The target is methionyl-tRNA formyltransferase from Bacillaceae, the enzyme that formylates initiator methionyl-tRNA; the sequence may represent only one domain.

Target sequence: MKKIIFMGTPDFAVPVLERLIEEGYHIDLVVTQPDRPRGRKKILSPPPVKVAAEKYSIPVFQPEKIKDNYQEIEERNPDLIVTAAFGQLLPKGLLDIPVYGCINVHASLLPHLRGGAPIHYALLKGHKKQGYRLCIWRKDWMQEM

The site combines an exposed strand, C102 to S108, with a largely hydrophobic surface beside the helical residues F12 to E23. A 63-residue minibinder lays its helix on that surface and pairs its first strand with the target's.

Starting binder: DIIEKFSEIFLELVKENKFSSVTMEWTDKNGKTLEVTMEKIDKTATIKYKLNDDKELVKIIEV

Backbone model:
Amino acid sequence: MKKIIFMGTPDFAVPVLERLIEEGYHIDLVVTQPDRPRGRKKILSPPPVKVAAEKYSIPVFQPEKIKDNYQEIEERNPDLIVTAAFGQLLPKGLLDIPVYGCINVHASLLPHLRGGAPIHYALLKGHKKQGYRLCIWRKDWMQEM
Amino acid sequence: DIIEKFSEIFLELVKENKFSSVTMEWTDKNGKTLEVTMEKIDKTATIKYKLNDDKELVKIIEV
């Protein structure tokens, strides 16, 4: 089973994390920003992604500066790193660890309005599950690795 | 292949209206990039692939 390390902080990253878990992927570690004072009372509060990770009993790592402290990630030997609004730049040494590289996920909650640069659309019709096998170059890479 | 599997997974988030769009940027160990953008307009979804900022392939997926 492939080991994934998920890196994210804000609440909109939570659906990304939870969907990967629901699909049966192994999230070995969740990395978030440290707890920060929030709200009117400035109470030290966990990031939403941390709360979600704890709900699924996934270990959480919260470095102040990941560039200076990513040994735990090295020791876990992840196959893939997935980031969604983590909030720190990842050093090259960390990005080079996963065999399958890194996936950065950007998502928008605001339909059509601010990011308003939609790509043009096309339709796939069918009652059967259809996955396009469009990444012809991926086969060559995986075979070499 | 993980890119296709993740595209399916994140397309479901768009179909469920959790997001209006999702973009994955995959970078391999050699620095090659693939960008996959999923966006829903009305009852149709669009998947766009962009390799190393060179070419775009646009595919249509039913919602």
């Amino acid at each position: 089973m492939k080991k994934i390390i998920f890196m994210g902080t804000p609440d909109f990253a939570v659906p990304v994390l939870e969907r990967l878990i629901e699909e049966g992927y192994h999230i070995d570690l969740v990395v978030t920003q440290p707890d920060r004072p929030r709200g009117r009372k400035k109470i030290l509060s966990p990031p939403p992604v941390k709360v979600a990770a704890e709900k699924y009993s996934i270990p959480v790592f919260q470095p102040e500066k990941i560039k200076d402290n990513y040994q735990e990630i090295e020791e876990r030997n992840p196959d893939l790193i997935v980031t969604a609004a983590f909030g720190q730049l990842l050093p090259k040494g960390l990005l080079d660890i996963p065999v399958y590289g890194c996936i950065n996920v950007h998502a928008s909650l605001l339909p059509h309005l601010r990011g308003g640069a939609p790509i043009h659309y096309a339709l796939l019709k069918g009652h059967k599950k259809q996955g396009y096998r469009l990444c012809i170059w991926r086969k060559d890479w995986m075979q070499e690795m | 292949d993980i890119i296709e599997k993740f595209s399916e997974i994140f397309l479901e988030l768009v179909k469920e209206n959790k997001f209006s769009s999702v973009t994955m940027e995959w970078t391999d160990k050699n620095g090659k990039t693939l960008e996959v953008t999923m966006e829903k307009i009305d009852k149709t979804a669009t998947i766009k692939y962009k390799l190393n900022d060179d070419k775009e392939l646009v595919k249509i997926i039913e919602v």

All structures and binding effects described here are computed, and however plausible, none has been measured.

## Mutant 1

K5L, I47M and Y49V together underperform the starting design in silico. Binder L5 lies against target R19, E23 and Y25, where lysine only grazed Y25, but the pose moves and binder F6 loses target Y25 and L80. Positions 47 and 49 make no stable target contact, so their changes may act through the binder's fold.

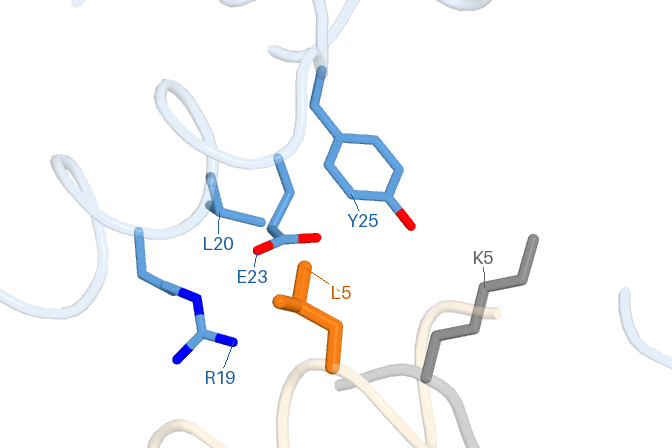
K5L beside target R19, E23 and Y25, with the old side chain gray, the new one orange and target residues blue. Here and below, any dashes link polar atoms that lie close in one sampled model; some don't hold up in repeat predictions, and the text doesn't count them.

## Mutant 2

The predicted effect of F6Y, E8A, F10I and E12K is strongly negative. No reliable pose emerges. Binder F6 had occupied the surface formed by target L20, Y25, L80 and I103, while F10 covered V16, L20 and V105. Burying a hydroxyl and removing a ring there are likelier causes than changing two peripheral glutamates.

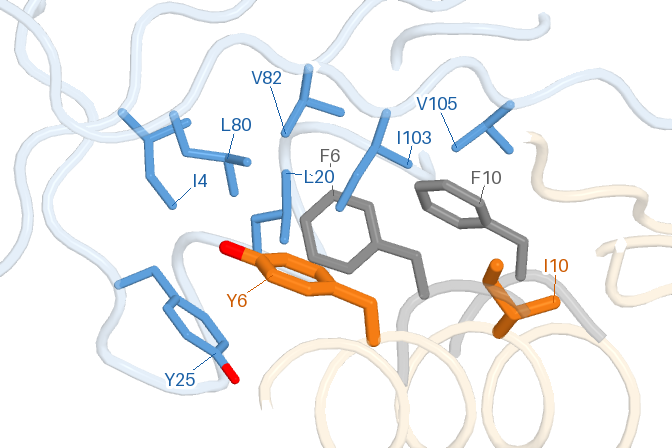
F6Y and F10I among target L20, Y25, L80, I103 and V105.

## Mutant 3

D1S with F19Y outperforms in silico and becomes the current lead. Binder Y19 keeps the ring's contacts with target F12, P15, V16 and A107 and adds a hydrogen bond to the F12 backbone. Binder S1 trades a salt bridge to target R138 for a hydrogen bond to the M142 backbone. Either could explain the gain.

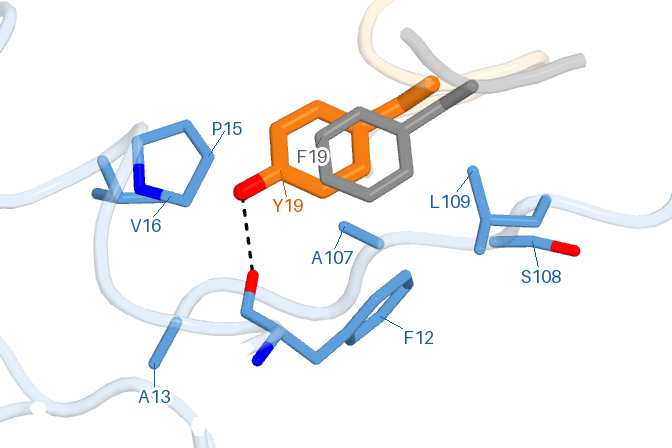
F19Y near target F12, P15, V16 and A107.

## Mutant 4

For S20G and V22A, the predicted effect is negative. Binder G20 still pairs with the target backbone but lacks serine's additional hydrogen bonds to S108 and L110. Binder A22, like valine, only brushes the target. Both residues favor strands less than their predecessors, which may loosen this edge.

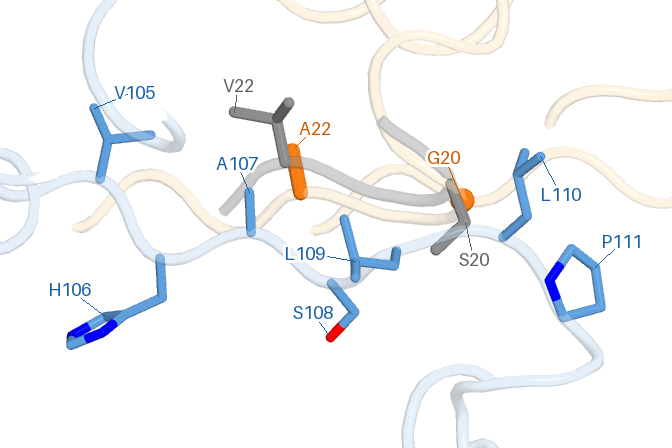
S20G and V22A along target V105 to P111.

## Mutant 5

E4M, E8D and T23I have a positive predicted effect, and all are carried forward. Binder I23 retains backbone pairing with target H106 and now rests against that residue, while binder M4 reaches target M145. D8 makes no stable contact, so added nonpolar packing is the plausible benefit.

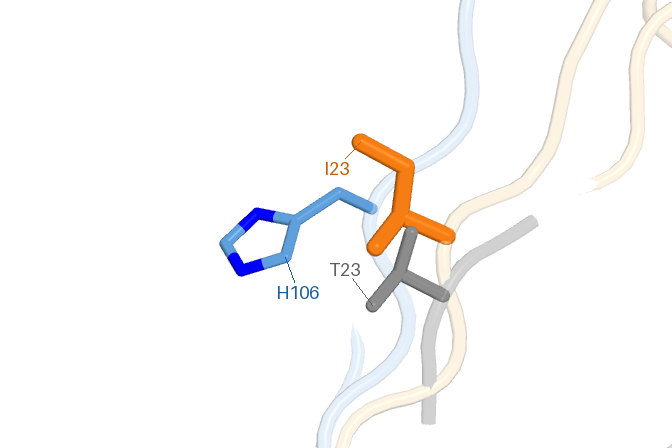
T23I beside target H106.

## Mutant 6

Combining F10L, W26V, L51I and K55E underperforms the current lead in silico. Binder L10 keeps target V16 and V105 but no longer reaches L20. Binder V26 cannot supply the indole's hydrogen bond to the target Y100 backbone. Binder I51 moves from target W141 to W137, which position 55 releases. The lost aromatic rings are reasonable suspects.

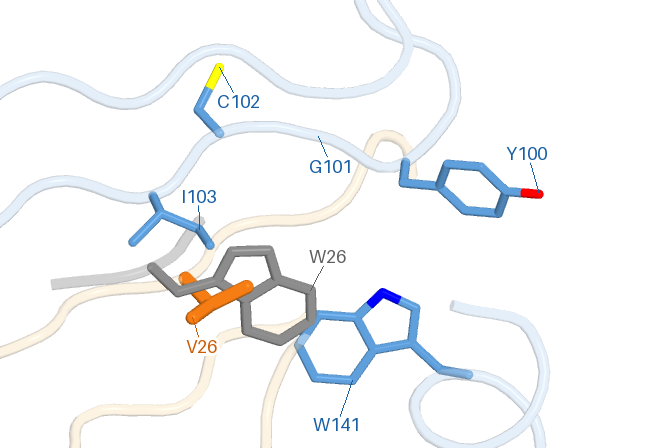
W26V near target Y100, I103 and W141.

## Mutant 7

I2P, S20V, S21Q and I61N underperform by a wide margin in silico. The complex cannot be modelled reliably. Valine lacks the hydroxyl of binder S20, which hydrogen-bonded to the target L109 and L110 backbone. Proline could disturb the helix where binder I2 met target Y25, and N61 could destabilize the fold.

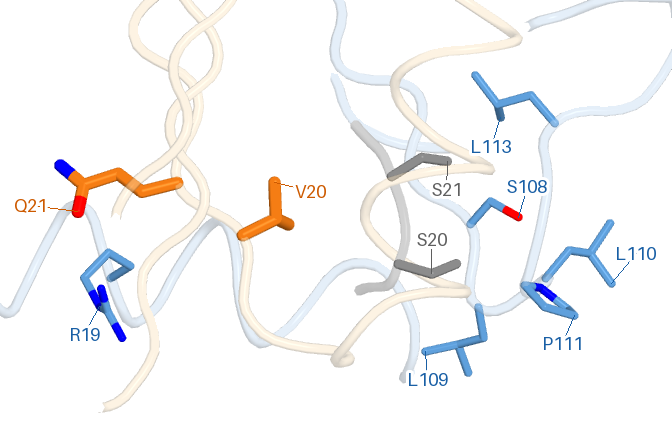
S20V and S21Q, laid onto the earlier pose, near target S108, L109, L110 and L113.

## Mutant 8

With I23T and I61S, the predicted effect is strongly negative. Binder T23 preserves the contacts with target H106, yet the pose moves and binder F6 loses target I4. Earlier leads tolerated T23, which casts suspicion on I61S. Position 61 has no stable target contact, so a polar residue there may disrupt the binder's own core.

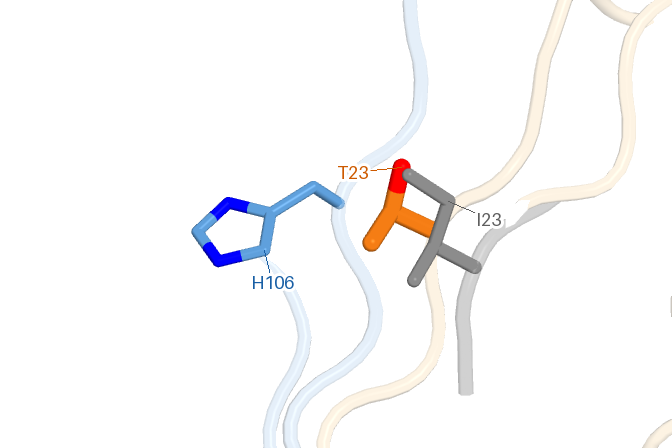
I23T next to target H106.

## Mutant 9

The pair L34S and I47L greatly underperforms in silico. Binder L34 had leaned on target W141, and the small, polar serine loses that contact. As the pose shifts, binder I3 also leaves target I103. Position 47 remains away from the target, though an internal packing change may contribute.

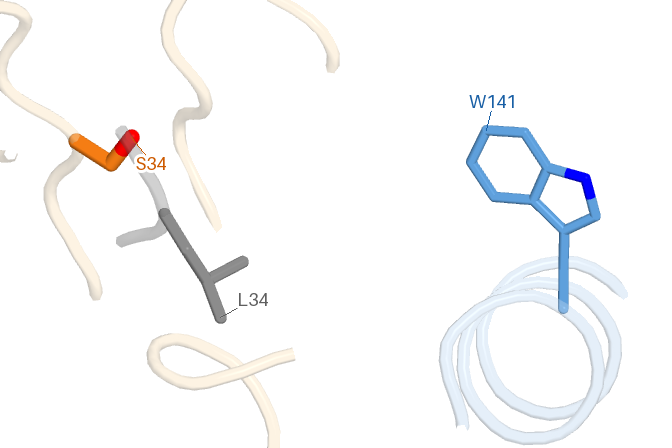
L34S beside target W141.

## Mutant 10

S1Q, I9D, I47R and D54E produce a large negative predicted effect. There is no dependable pose. Binder I9 had packed against target R19, E23 and Y25; aspartate removes that nonpolar surface and could repel E23. Arginine at binder position 47 might also introduce charge into the core.

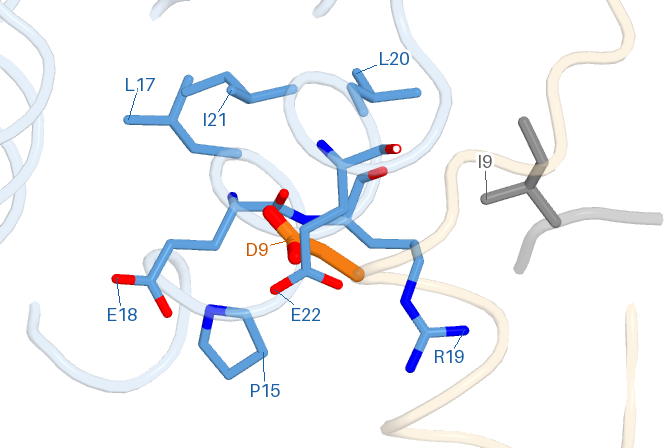
I9D, laid onto the earlier pose, near target R19, L20 and E22.

## Mutant 11

In silico, S1L, L13Y, W26F and E56S underperform severely. No trustworthy complex is obtained. Binder F26, like valine earlier, cannot donate tryptophan's hydrogen bond to target Y100. However, L1 also removes a hydroxyl and Y13 adds bulk where leucine met target R19, so the cause is unresolved.

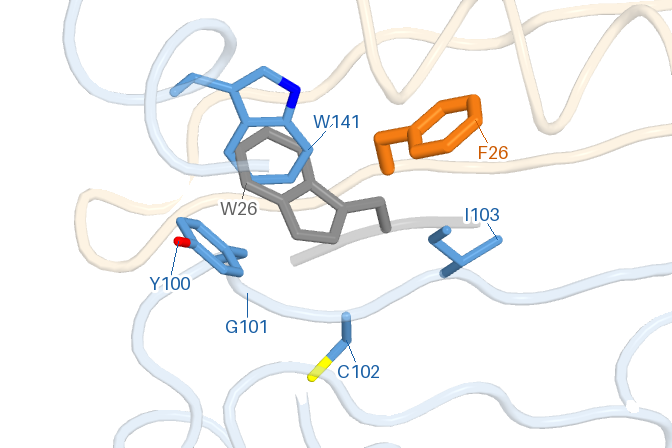
W26F near target Y100, I103 and W141.

## Mutant 12

The mutations K5E, K18I, K29R and L51I outperform the current lead in silico and are retained. Binder E5 hydrogen-bonds to target Y25, which lysine scarcely reached, and binder I18 gains nonpolar contact with target P15. Binder R29 exchanges a hydrogen bond to target D96 for packing on P98 and V99, while I51 keeps target W141. The gain may come from these additions around the rim.

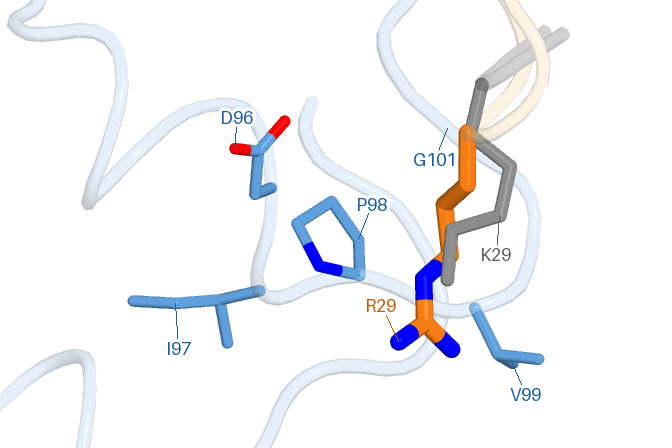
K29R beside target D96, P98 and V99.

## Mutant 13

A strongly negative predicted effect follows T27S, E35T and K48R. The binder has no reliable placement. Binder T27 had paired with target C102 through its backbone, which serine could also do, and the other positions had no stable target contact. The contacts do not explain this result.

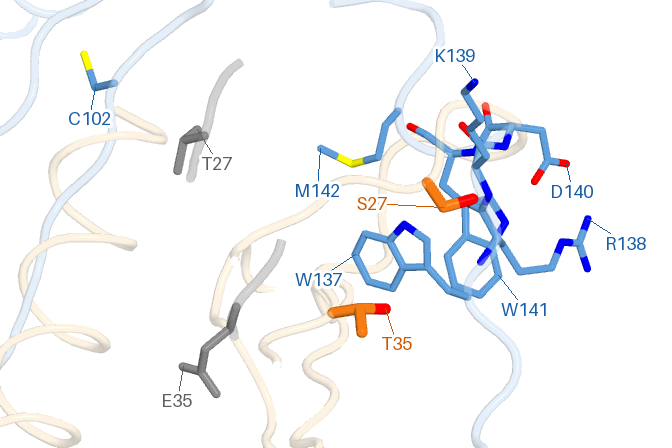
T27S and E35T, laid onto the earlier pose, near target C102, W137 and W141.

## Mutant 14

F10N, E12P, R29Q and E39L markedly underperform in silico. A credible pose is lacking. Asparagine puts a polar group where binder F10 covered target V16 and V105, and proline probably breaks the helix. Either could outweigh any loss of binder R29's contacts with target P98 and V99.

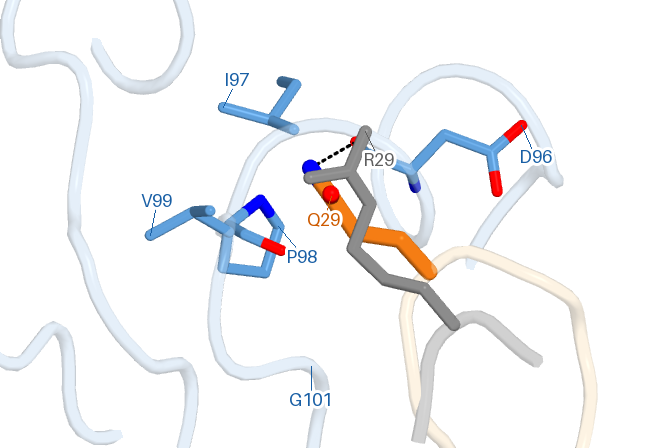
R29Q near target D96, P98 and V99.

## Mutant 15

For T27S, T44Y, T46I and L57Y, the predicted effect is positive, giving a new lead. Binder Y44 and I46 both reach target L124, which neither threonine stably contacted. Binder Y57 lies against target R138, a suitable partner for an aromatic ring. Binder S27 maintains pairing with target C102, so T27S alone is unlikely to explain mutant 13.

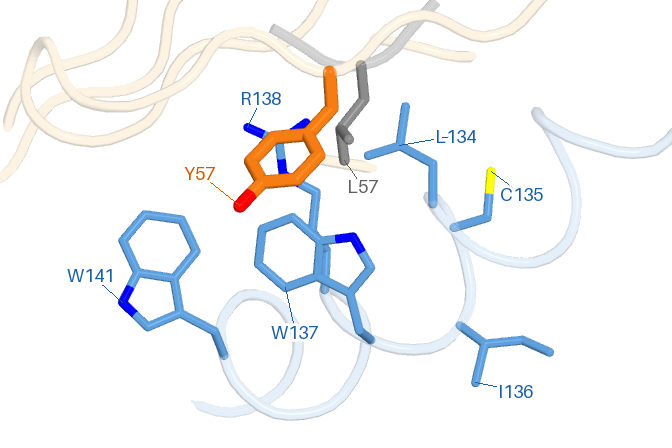
L57Y near target C135, I136 and R138.

## Mutant 16

Together, I9Y, E25L, Y44L and I51H underperform in silico. Binder Y9 gains a hydrogen bond to target Y25 but gives up R19 and L20. Binder L25 keeps backbone pairing yet loses glutamate's hydrogen bonds to target N104 and H106. Binder L44 still touches target L124, while H51 keeps target W141 and swaps R138 for M145. The losses at positions 9 and 25 seem the likeliest causes.

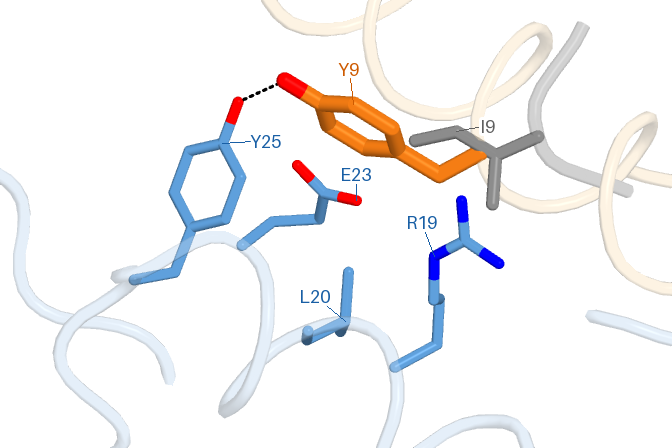
I9Y among target R19, L20, E23 and Y25.

## Mutant 17

The predicted effect of S1V, S21H and M24Y is large and negative. Binder V1 loses the hydrogen bond to target M142, and binder H21 loses serine's bond to target H112. Binder Y24 adds target V105 to its I103 contact, but its bulk may displace the helix, since binder I2, F6 and I9 all lose packing.

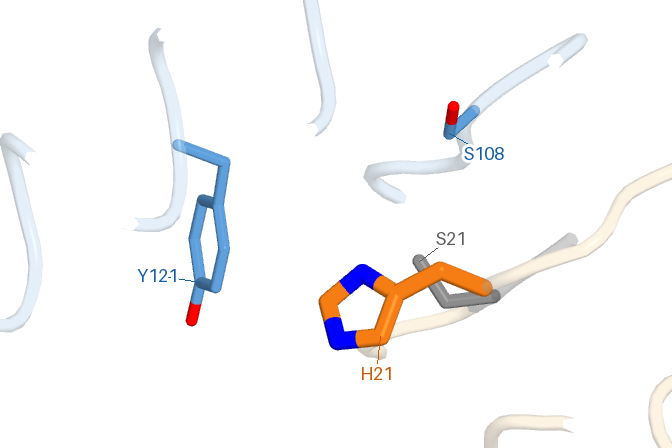
S21H near target S108 and Y121, with the old binder laid onto the new pose.

## What the target favors

Mutant 15 is the best design overall, with a confidently modelled interface, and it far outperforms the starting binder in silico.

Final binder: SIIMEFSDIFLELVKENIYSSVIMEWSDRNGKTLEVTMEKIDKYAIIKYKINDDKEYVKIIEV

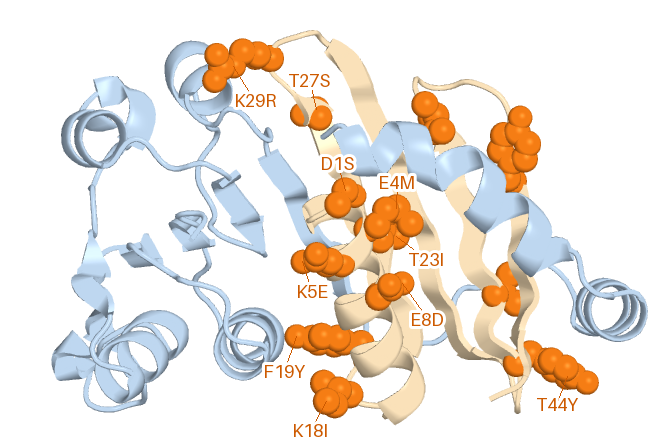
The final complex, with the target pale blue, the binder pale orange and side chains that differ from the start as orange spheres.

Because mutations arrive in groups, individual preferences remain inferences. The predictions favor a binder strand, residues 20 to 27, paired with target C102 to S108. Along it, serines at 20 and 21, glutamate at 25 and tryptophan at 26 supply hydrogen bonds, while I23 covers target H106. They also favor nonpolar helix residues, especially F6, I9 and F10, against target V16, L20, Y25, L80, I103 and V105.

Around this center, favored binders place Y19 at target F12, I18 at P15, Y44 and I46 at L124, and Y57 at R138, with S1 and E5 as hydrogen-bonding partners. The predictions disfavor polar replacements on the helix's nonpolar face, helix prolines, and loss of the strand's hydrogen-bonding side chains. They also argue for keeping binder L34, I47 and I61, which probably support the fold that presents this interface.